Nanobody variants against a DUF1922 domain-containing protein

The target is a DUF1922 domain-containing protein from Methanomicrobiales.

Target sequence: MSTYRVIRCPGCHQFTYTDYYGKWKLCPVCGEVISVRNVPVYLEVDDFSEAEVLIKEVERYLSHTGRLDLTREEVDLIREKYVEWLNGPAA

Starting nanobody, numbered sequentially along the chain: QLQLVESGGGLVQAGGSMRLSCAASGSIENIVMGWHRQAPGKQRELVAAIGNTGTVYDDSVKGRFTISRDNTKNTVYLQMNSLKVEDTAVYYCARITDYLGQNIYYWGQGTQVTVSS

Here is the predicted structure of the unmutated complex.
């Protein structure tokens, strides 16, 4: 199964996701073309539904706080928490 | 249903130039369009794509090929300069949409480009 990359459109700044191996992605919000290697990857996830949940939570956070983007430290924290979630404490 | 018809292919000498056209049966405004190519025995691969303002190119064609659009004529172009034998392929025009994080392609019939040494 392919994995997904969570990225942000450089044109409209909306979060989206794409197939892991894709070199480019159509932005579903504004219709711009994204060169995937030229944008930061926020998180790699195994399933598109995880990407959609993450995006909703990040957008809610940024909207609530009035901020335009996550800091590098916040992105690193999200990556660490995702890895912890995947490994689970114990069933 | 948007239909796409490619034209402009043919035989060209290495180092030469050629322009491909893709005529759409309806409006292409706000539609992402692209050119892909398929060489014998290979997978169909991106050449270039164009949205409203942005473009992407495969590394093998950067600086040599230019994608453009004329929304008033519902036409997308691929200007190919400094052609090489390895550019020989069938070139396909596509309308491109998104579904669940995947690019989804609606292809034209294709036009043959043959670059001779």
């Amino acid at each position: 199964m392919s994995t997904y990359r969570v990225i942000r459109c450089p044109g409209c700044h909306q979060f989206t996701y794409t197939d892991y191996y894709g070199k480019w992605k159509l932005c579903p919000v504004c219709g711009e073309v994204i060169s995937v290697r030229n944008v930061p990857v926020y998180l790699e996830v195994d399933d598109f539904s995880e990407a959609e949940v993450l995006i909703k939570e990040v957008e809610r956070y940024l909207s609530h706080t009035g901020r335009l983007d996550l800091t590098r430290e916040e992105v690193d924290l999200i990556r660490e928490k995702y890895v912890e979630w995947l490994n689970g404490p114990a069933a | 249903q948007l239909q796409l018809v490619e034209s402009g292919g043919g035989l060209v000498q290495a180092g030469g130039s050629m322009r491909l056209s893709c005529a759409a049966s309806g409006s292409i405004e706000n539609i992402v369009m692209g050119w892909h190519r398929q060489a014998p025995g290979k997978q169909r691969e991106l050449v270039a794509a164009i949205g409203n303002t942005g473009t992407v190119y495969d590394d093998s064609v950067k600086g040599r090929f230019t994608i453009s659009r004329d929304n008033t004529k519902n036409t997308v172009y691929l200007q190919m300069n400094s052609l090489k034998v390895e550019d020989t392929a069938v070139y396909y025009c596509a309308r491109i949409t998104d579904y669940l994080g995947q690019n989804i392609y609606y292809w034209g019939q294709g036009t043959q480009v043959t670059v001779s040494s």

All structures and binding effects here are computed rather than measured, and may not hold in an experiment.

The first mutant carries G101L in CDR3, where the binder's Gly101 only grazes target residues Tyr17, Thr18, Asp19 and Lys25. Predicted binding is reduced, so the starting design remains the parent, the best design so far and the one that receives the next edit. The mutant cannot be placed reliably on the target. A plausible reason is that the loop passes too close to the surface to fit a leucine.

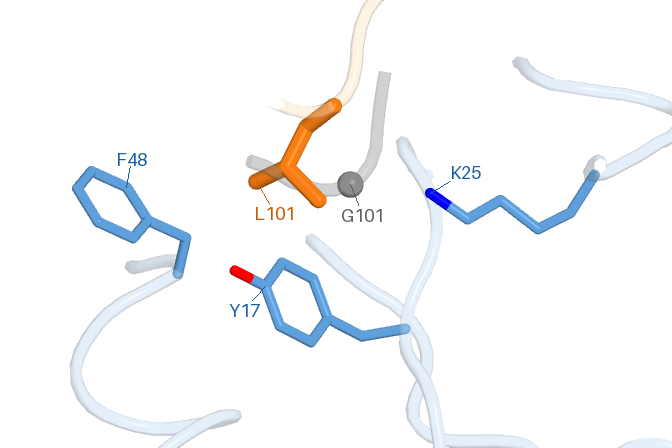
G101L near target Tyr17, Lys25 and Phe48, with the old side chain in gray, the new one in orange and target residues in blue. These views use one predicted model apiece and draw its polar contacts as dashes; some don't hold up in repeat predictions, and the text doesn't count them.

D98G removes the side chain of Asp98 in CDR3, which forms a salt bridge with target Lys25 and rests against Pro28. This mutant ranks worse than the parent and is dropped. Its binding mode is uncertain, but glycine has no charge to pair with the lysine and may also loosen the loop.

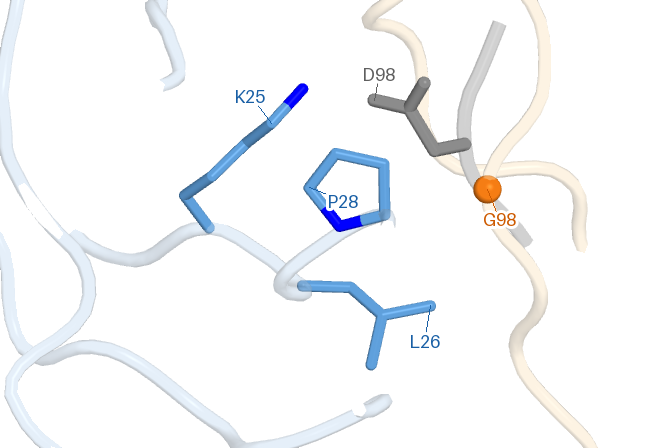
D98G beside target Lys25, Leu26 and Pro28.

N103D changes a CDR3 asparagine that hydrogen-bonds to the target backbone at Trp24 and Leu26 and lies against Trp24 and Lys25. Computed binding goes down, and no dependable pose emerges. Aspartate has nearly the same shape, so the likely cost is chemical: it cannot donate a hydrogen bond, and it brings a negative charge close to backbone carbonyls.

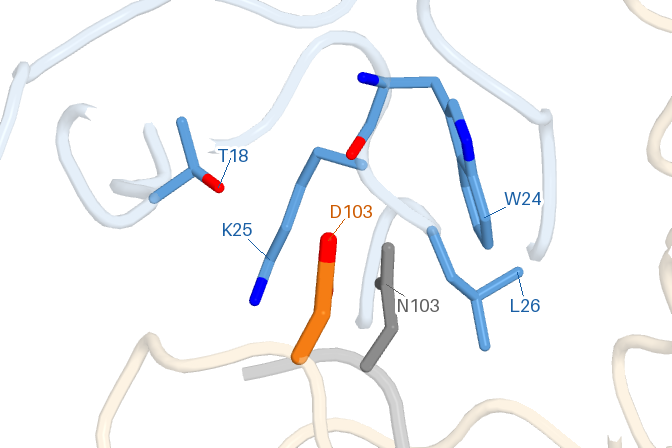
N103D with target Thr18, Trp24, Lys25 and Leu26.

G101F puts an aromatic ring on the CDR3 glycine that skims target Tyr17, Thr18, Asp19 and Lys25. The result is a predicted loss. The model settles on no clear complex, and as with leucine, a lack of room is a reasonable guess.

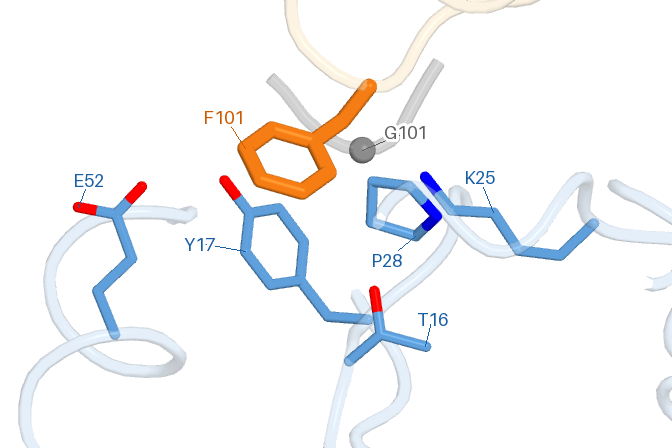
G101F among target Thr16, Tyr17, Lys25, Pro28 and Glu52.

In CDR2, G54S adds a small polar side chain to Gly54, whose backbone hydrogen-bonds to target Glu32. Predicted binding is greatly improved, and this mutant becomes the parent. Ser54 keeps the backbone bond, packs against Glu32, and adds hydrogen bonds to Glu32 and to the backbone of target Val33. The hydroxyl seems well placed to satisfy polar groups along this target strand, and replacing glycine may also steady the loop.

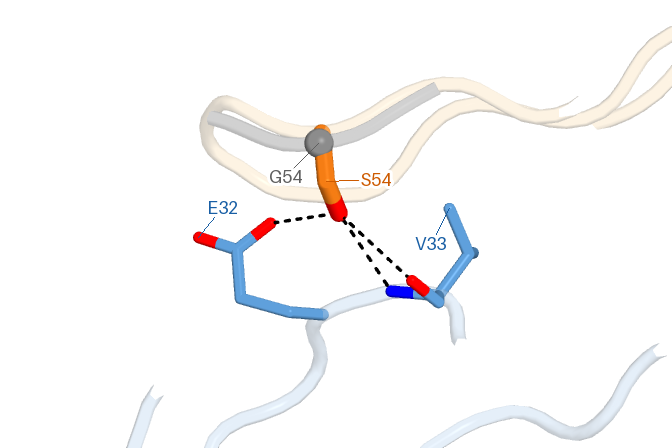
G54S next to target Glu32 and Val33.

V32L lengthens the binder's Val32, a CDR1 residue in contact with target Trp24, Leu26 and Gly31. The mutant is expected to be a much weaker binder than the new parent. It has no trustworthy pose. Since leucine is just as nonpolar as valine, the likely problem is extra bulk in a confined space.

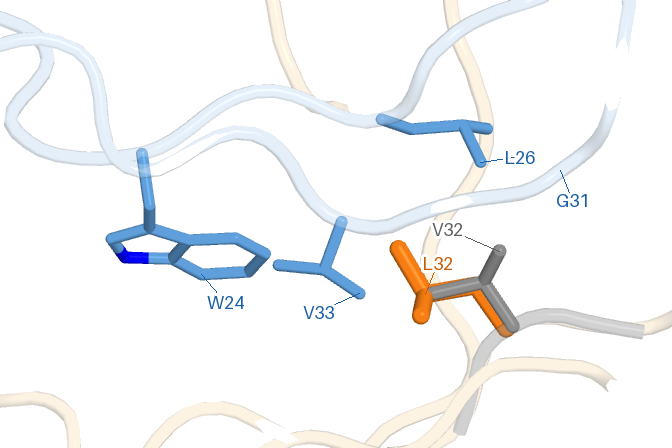
V32L with target Trp24, Leu26, Gly31 and Val33.

D98Y replaces the CDR3 aspartate, which in this parent pairs with target Lys25 and touches Leu26 and Pro28. Computed binding falls sharply, and the position of the mutant on the target is unresolved. Tyrosine and glycine differ greatly in size but both remove the carboxylate, which suggests that the salt bridge matters.

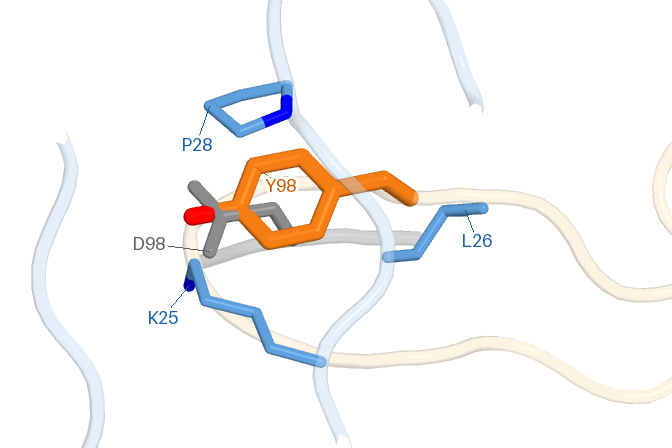
D98Y beside target Lys25, Leu26 and Pro28.

N103Q adds a methylene to the binder's Asn103, which sits against target Trp24 and Lys25 and bonds to the backbone of Trp24 and Leu26. The predicted loss is large, with no reliable complex to inspect. The amide is retained, so its reach is probably at fault: backbone partners have little freedom to follow a displaced side chain.

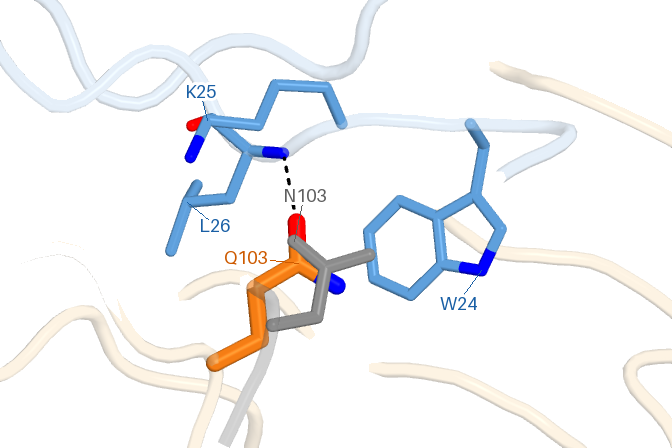
N103Q against target Trp24, Lys25 and Leu26.

V56I enlarges a CDR2 valine that lies against target Trp24, Val33 and Ser35. The mutant ranks worse, and valine stays. Ile56 still meets Trp24 and Val33 but no longer Ser35, so the extra carbon may shift how the residue sits on the strand without gaining a new partner.

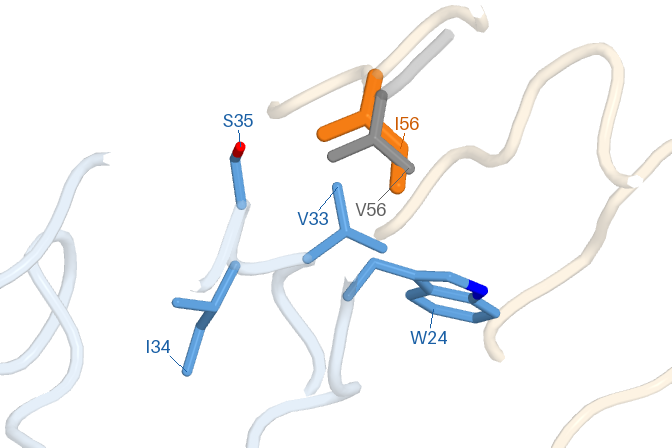
V56I with target Trp24, Val33, Ile34 and Ser35.

T53K introduces a positive charge at Thr53 in CDR2, which hydrogen-bonds to target Glu32 through both backbone and side chain. Predicted binding is essentially unchanged, and the parent is kept. Lys53 loses those bonds and makes only marginal contact with Glu32. The contacts do not explain the even result, though a looser attraction between opposite charges could compensate.

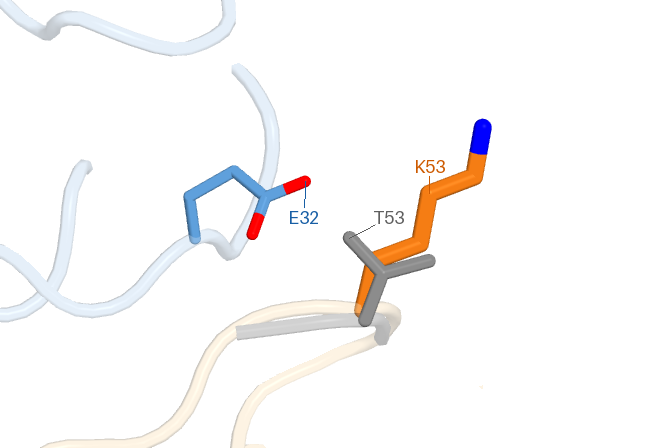
T53K near target Glu32.

A49F places a large ring at Ala49 in CDR2, whose methyl group touches target Trp24. Predicted binding is greatly reduced, and the model cannot seat the mutant with confidence. The phenylalanine probably takes up space that the target's tryptophan needs.

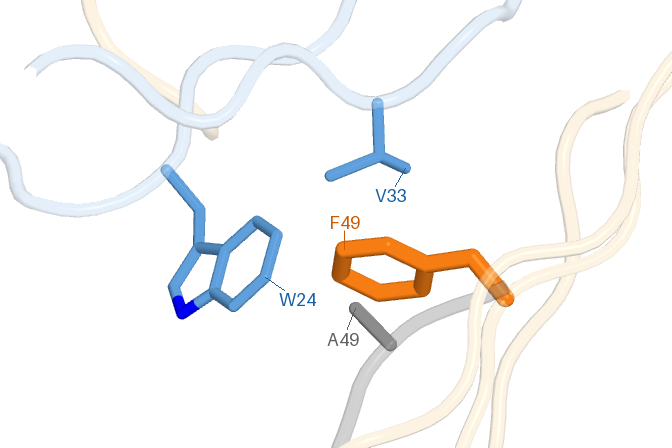
A49F beside target Trp24 and Val33.

V32N swaps the CDR1 valine that contacts target Trp24, Leu26 and Gly31 for a polar residue of similar size. This mutant ranks far worse. Its contacts cannot be read reliably, but an amide would likely give up water on this mostly nonpolar patch without finding good hydrogen-bond partners.

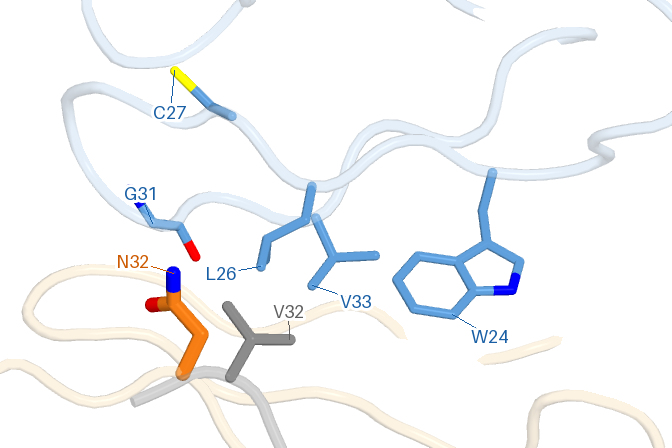
V32N among target Trp24, Leu26, Cys27, Gly31 and Val33.

G101K gives a long, charged side chain to the binder's Gly101, which in this parent makes a backbone-to-backbone hydrogen bond with target Asp19. Computed binding drops steeply, leaving no credible pose. Repulsion from target Lys25 may contribute, but the losses with leucine and phenylalanine point to a shared cause, either crowding or a backbone shape that favors glycine.

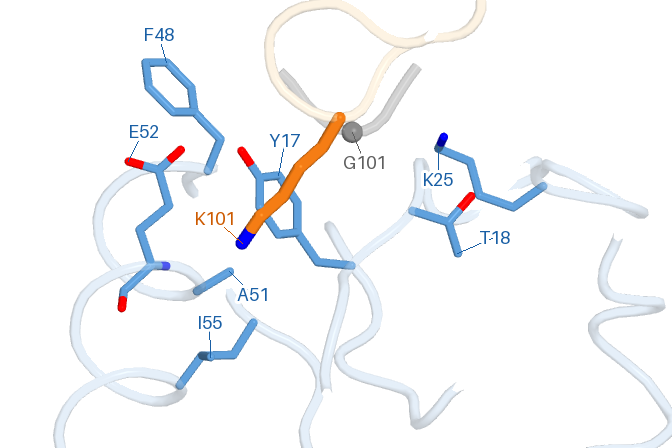
G101K laid onto the parent's pose, with target Tyr17, Thr18, Lys25, Phe48, Ala51, Glu52 and Ile55.

V32A trims the CDR1 valine that meets target Trp24, Leu26 and Gly31 to a methyl group. The mutant is expected to be a stronger binder and becomes the parent, carrying G54S with it. Ala32 touches only Leu26, and the binder's Asp98 loses its own contact with that residue, so the contacts alone do not account for the gain. Taken with the leucine and asparagine results, it suggests that a small nonpolar residue lets the surrounding interface settle more comfortably.

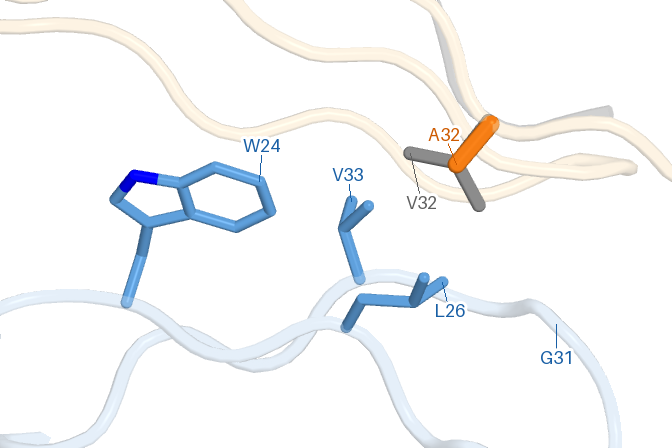
V32A with target Trp24, Leu26, Gly31 and Val33.

L100H alters the CDR3 leucine that leans on Phe48, in a helix of the target. Computed binding goes up, and the edit joins G54S and V32A in the parent. His100 keeps the contact with Phe48 and adds a hydrogen bond to target Glu52. Histidine probably suits this spot because its ring can both lie against an aromatic neighbor and donate to a carboxylate, which leucine cannot do.

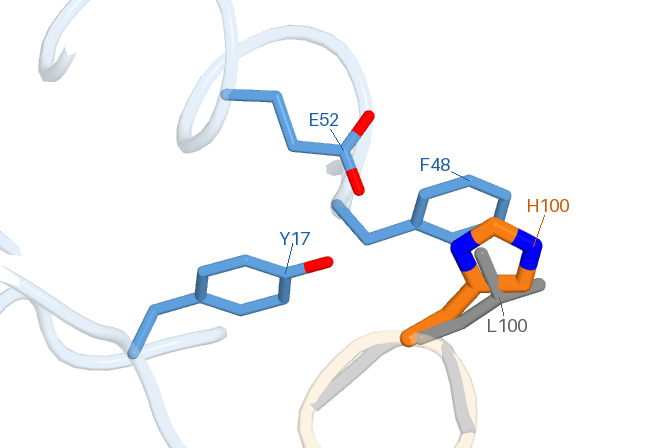
L100H near target Tyr17, Phe48 and Glu52.

N103Q is now made in this parent, where the binder's Asn103 hydrogen-bonds to target Lys25 as well as to the backbone of Trp24 and Leu26, while lying against Trp24 and Lys25. Once again the predicted loss is large. Gln103 packs along Trp24, Lys25 and Leu26 but keeps only the hydrogen bond to the Leu26 backbone. Elsewhere in the binder, Ile96 loses contact with target Leu26, Tyr105 loses its hydrogen bond to target Trp24, and Gly101 trades its backbone bond with target Asp19 for one with Lys25. The longer side chain appears to push much of CDR3 out of register.

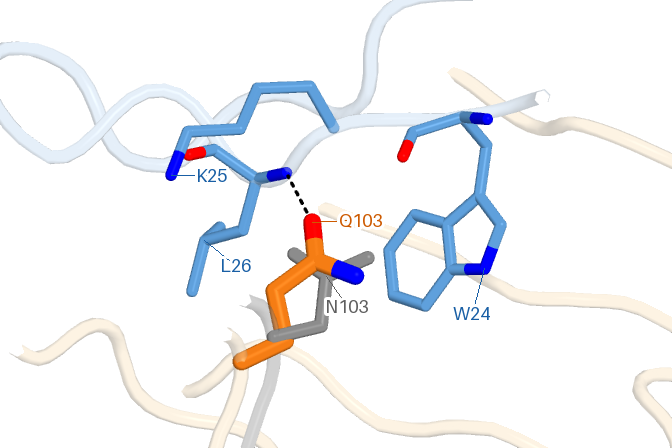
N103Q in the updated parent, with target Trp24, Lys25 and Leu26.

Y105W exchanges the CDR3 tyrosine that both packs against target Trp24 and hydrogen-bonds to it. Predicted binding is reduced, so tyrosine is retained. Trp105 still touches Trp24 but makes no hydrogen bond, suggesting that a larger ring does not make up for the missing hydroxyl.

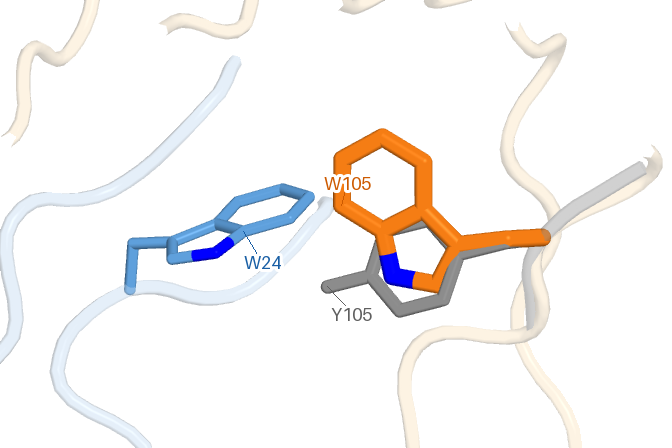
Y105W beside target Trp24.

The best design overall combines V32A, G54S and L100H. It ranks far better than the starting nanobody, and its interface is predicted with confidence.

Final sequence: QLQLVESGGGLVQAGGSMRLSCAASGSIENIAMGWHRQAPGKQRELVAAIGNTSTVYDDSVKGRFTISRDNTKNTVYLQMNSLKVEDTAVYYCARITDYHGQNIYYWGQGTQVTVSS

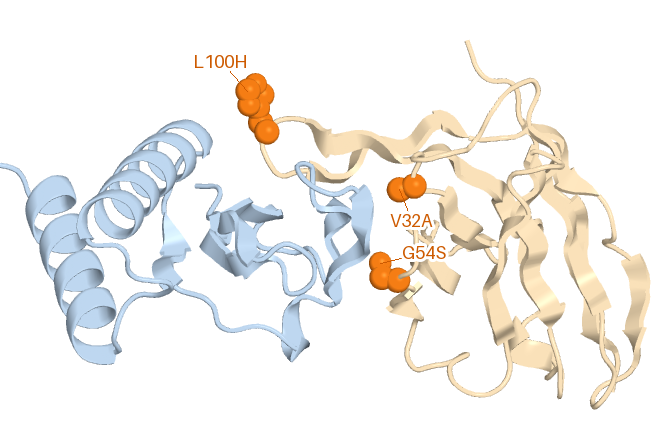
The whole final complex, with the target in pale blue, the binder in pale orange and the side chains changed by V32A, G54S and L100H as orange spheres.

The predictions favor a binder that surrounds target Trp24 and Leu26 without crowding them. The binder's Leu46, Ala49, Val56, Ile96, Asn103 and Tyr105 all meet Trp24, while Ala32 and Ile96 meet Leu26. Among the residues compared, alanine is preferred at binder positions 32 and 49, valine at 56 and tyrosine at 105. Each enlargement at these positions brings a predicted loss, as does a polar amide at 32.

The polar contacts appear to need precise geometry. In CDR3, the predictions favor asparagine at 103 to bond with the target backbone, aspartate at 98 to pair with target Lys25, and glycine at 101 beside target Asp19. Histidine at 100 serves both Phe48 and Glu52 on the target helix. In CDR2, a small hydroxyl side chain at 54 engages target Glu32 and Val33 and gives the largest predicted gain, whereas position 53 tolerates lysine without benefit. In the framework, Asp59 forms a salt bridge with target Arg37 and Lys62 sits near that same positive charge, but neither is varied here, so their importance is unknown.

The predictions argue against adding bulk around target Trp24, putting a large side chain at binder position 101, removing the acid at 98, or changing the length or charge of the amide at 103. They favor modest edits that keep the nonpolar contacts compact and add hydrogen bonds to target groups already within reach.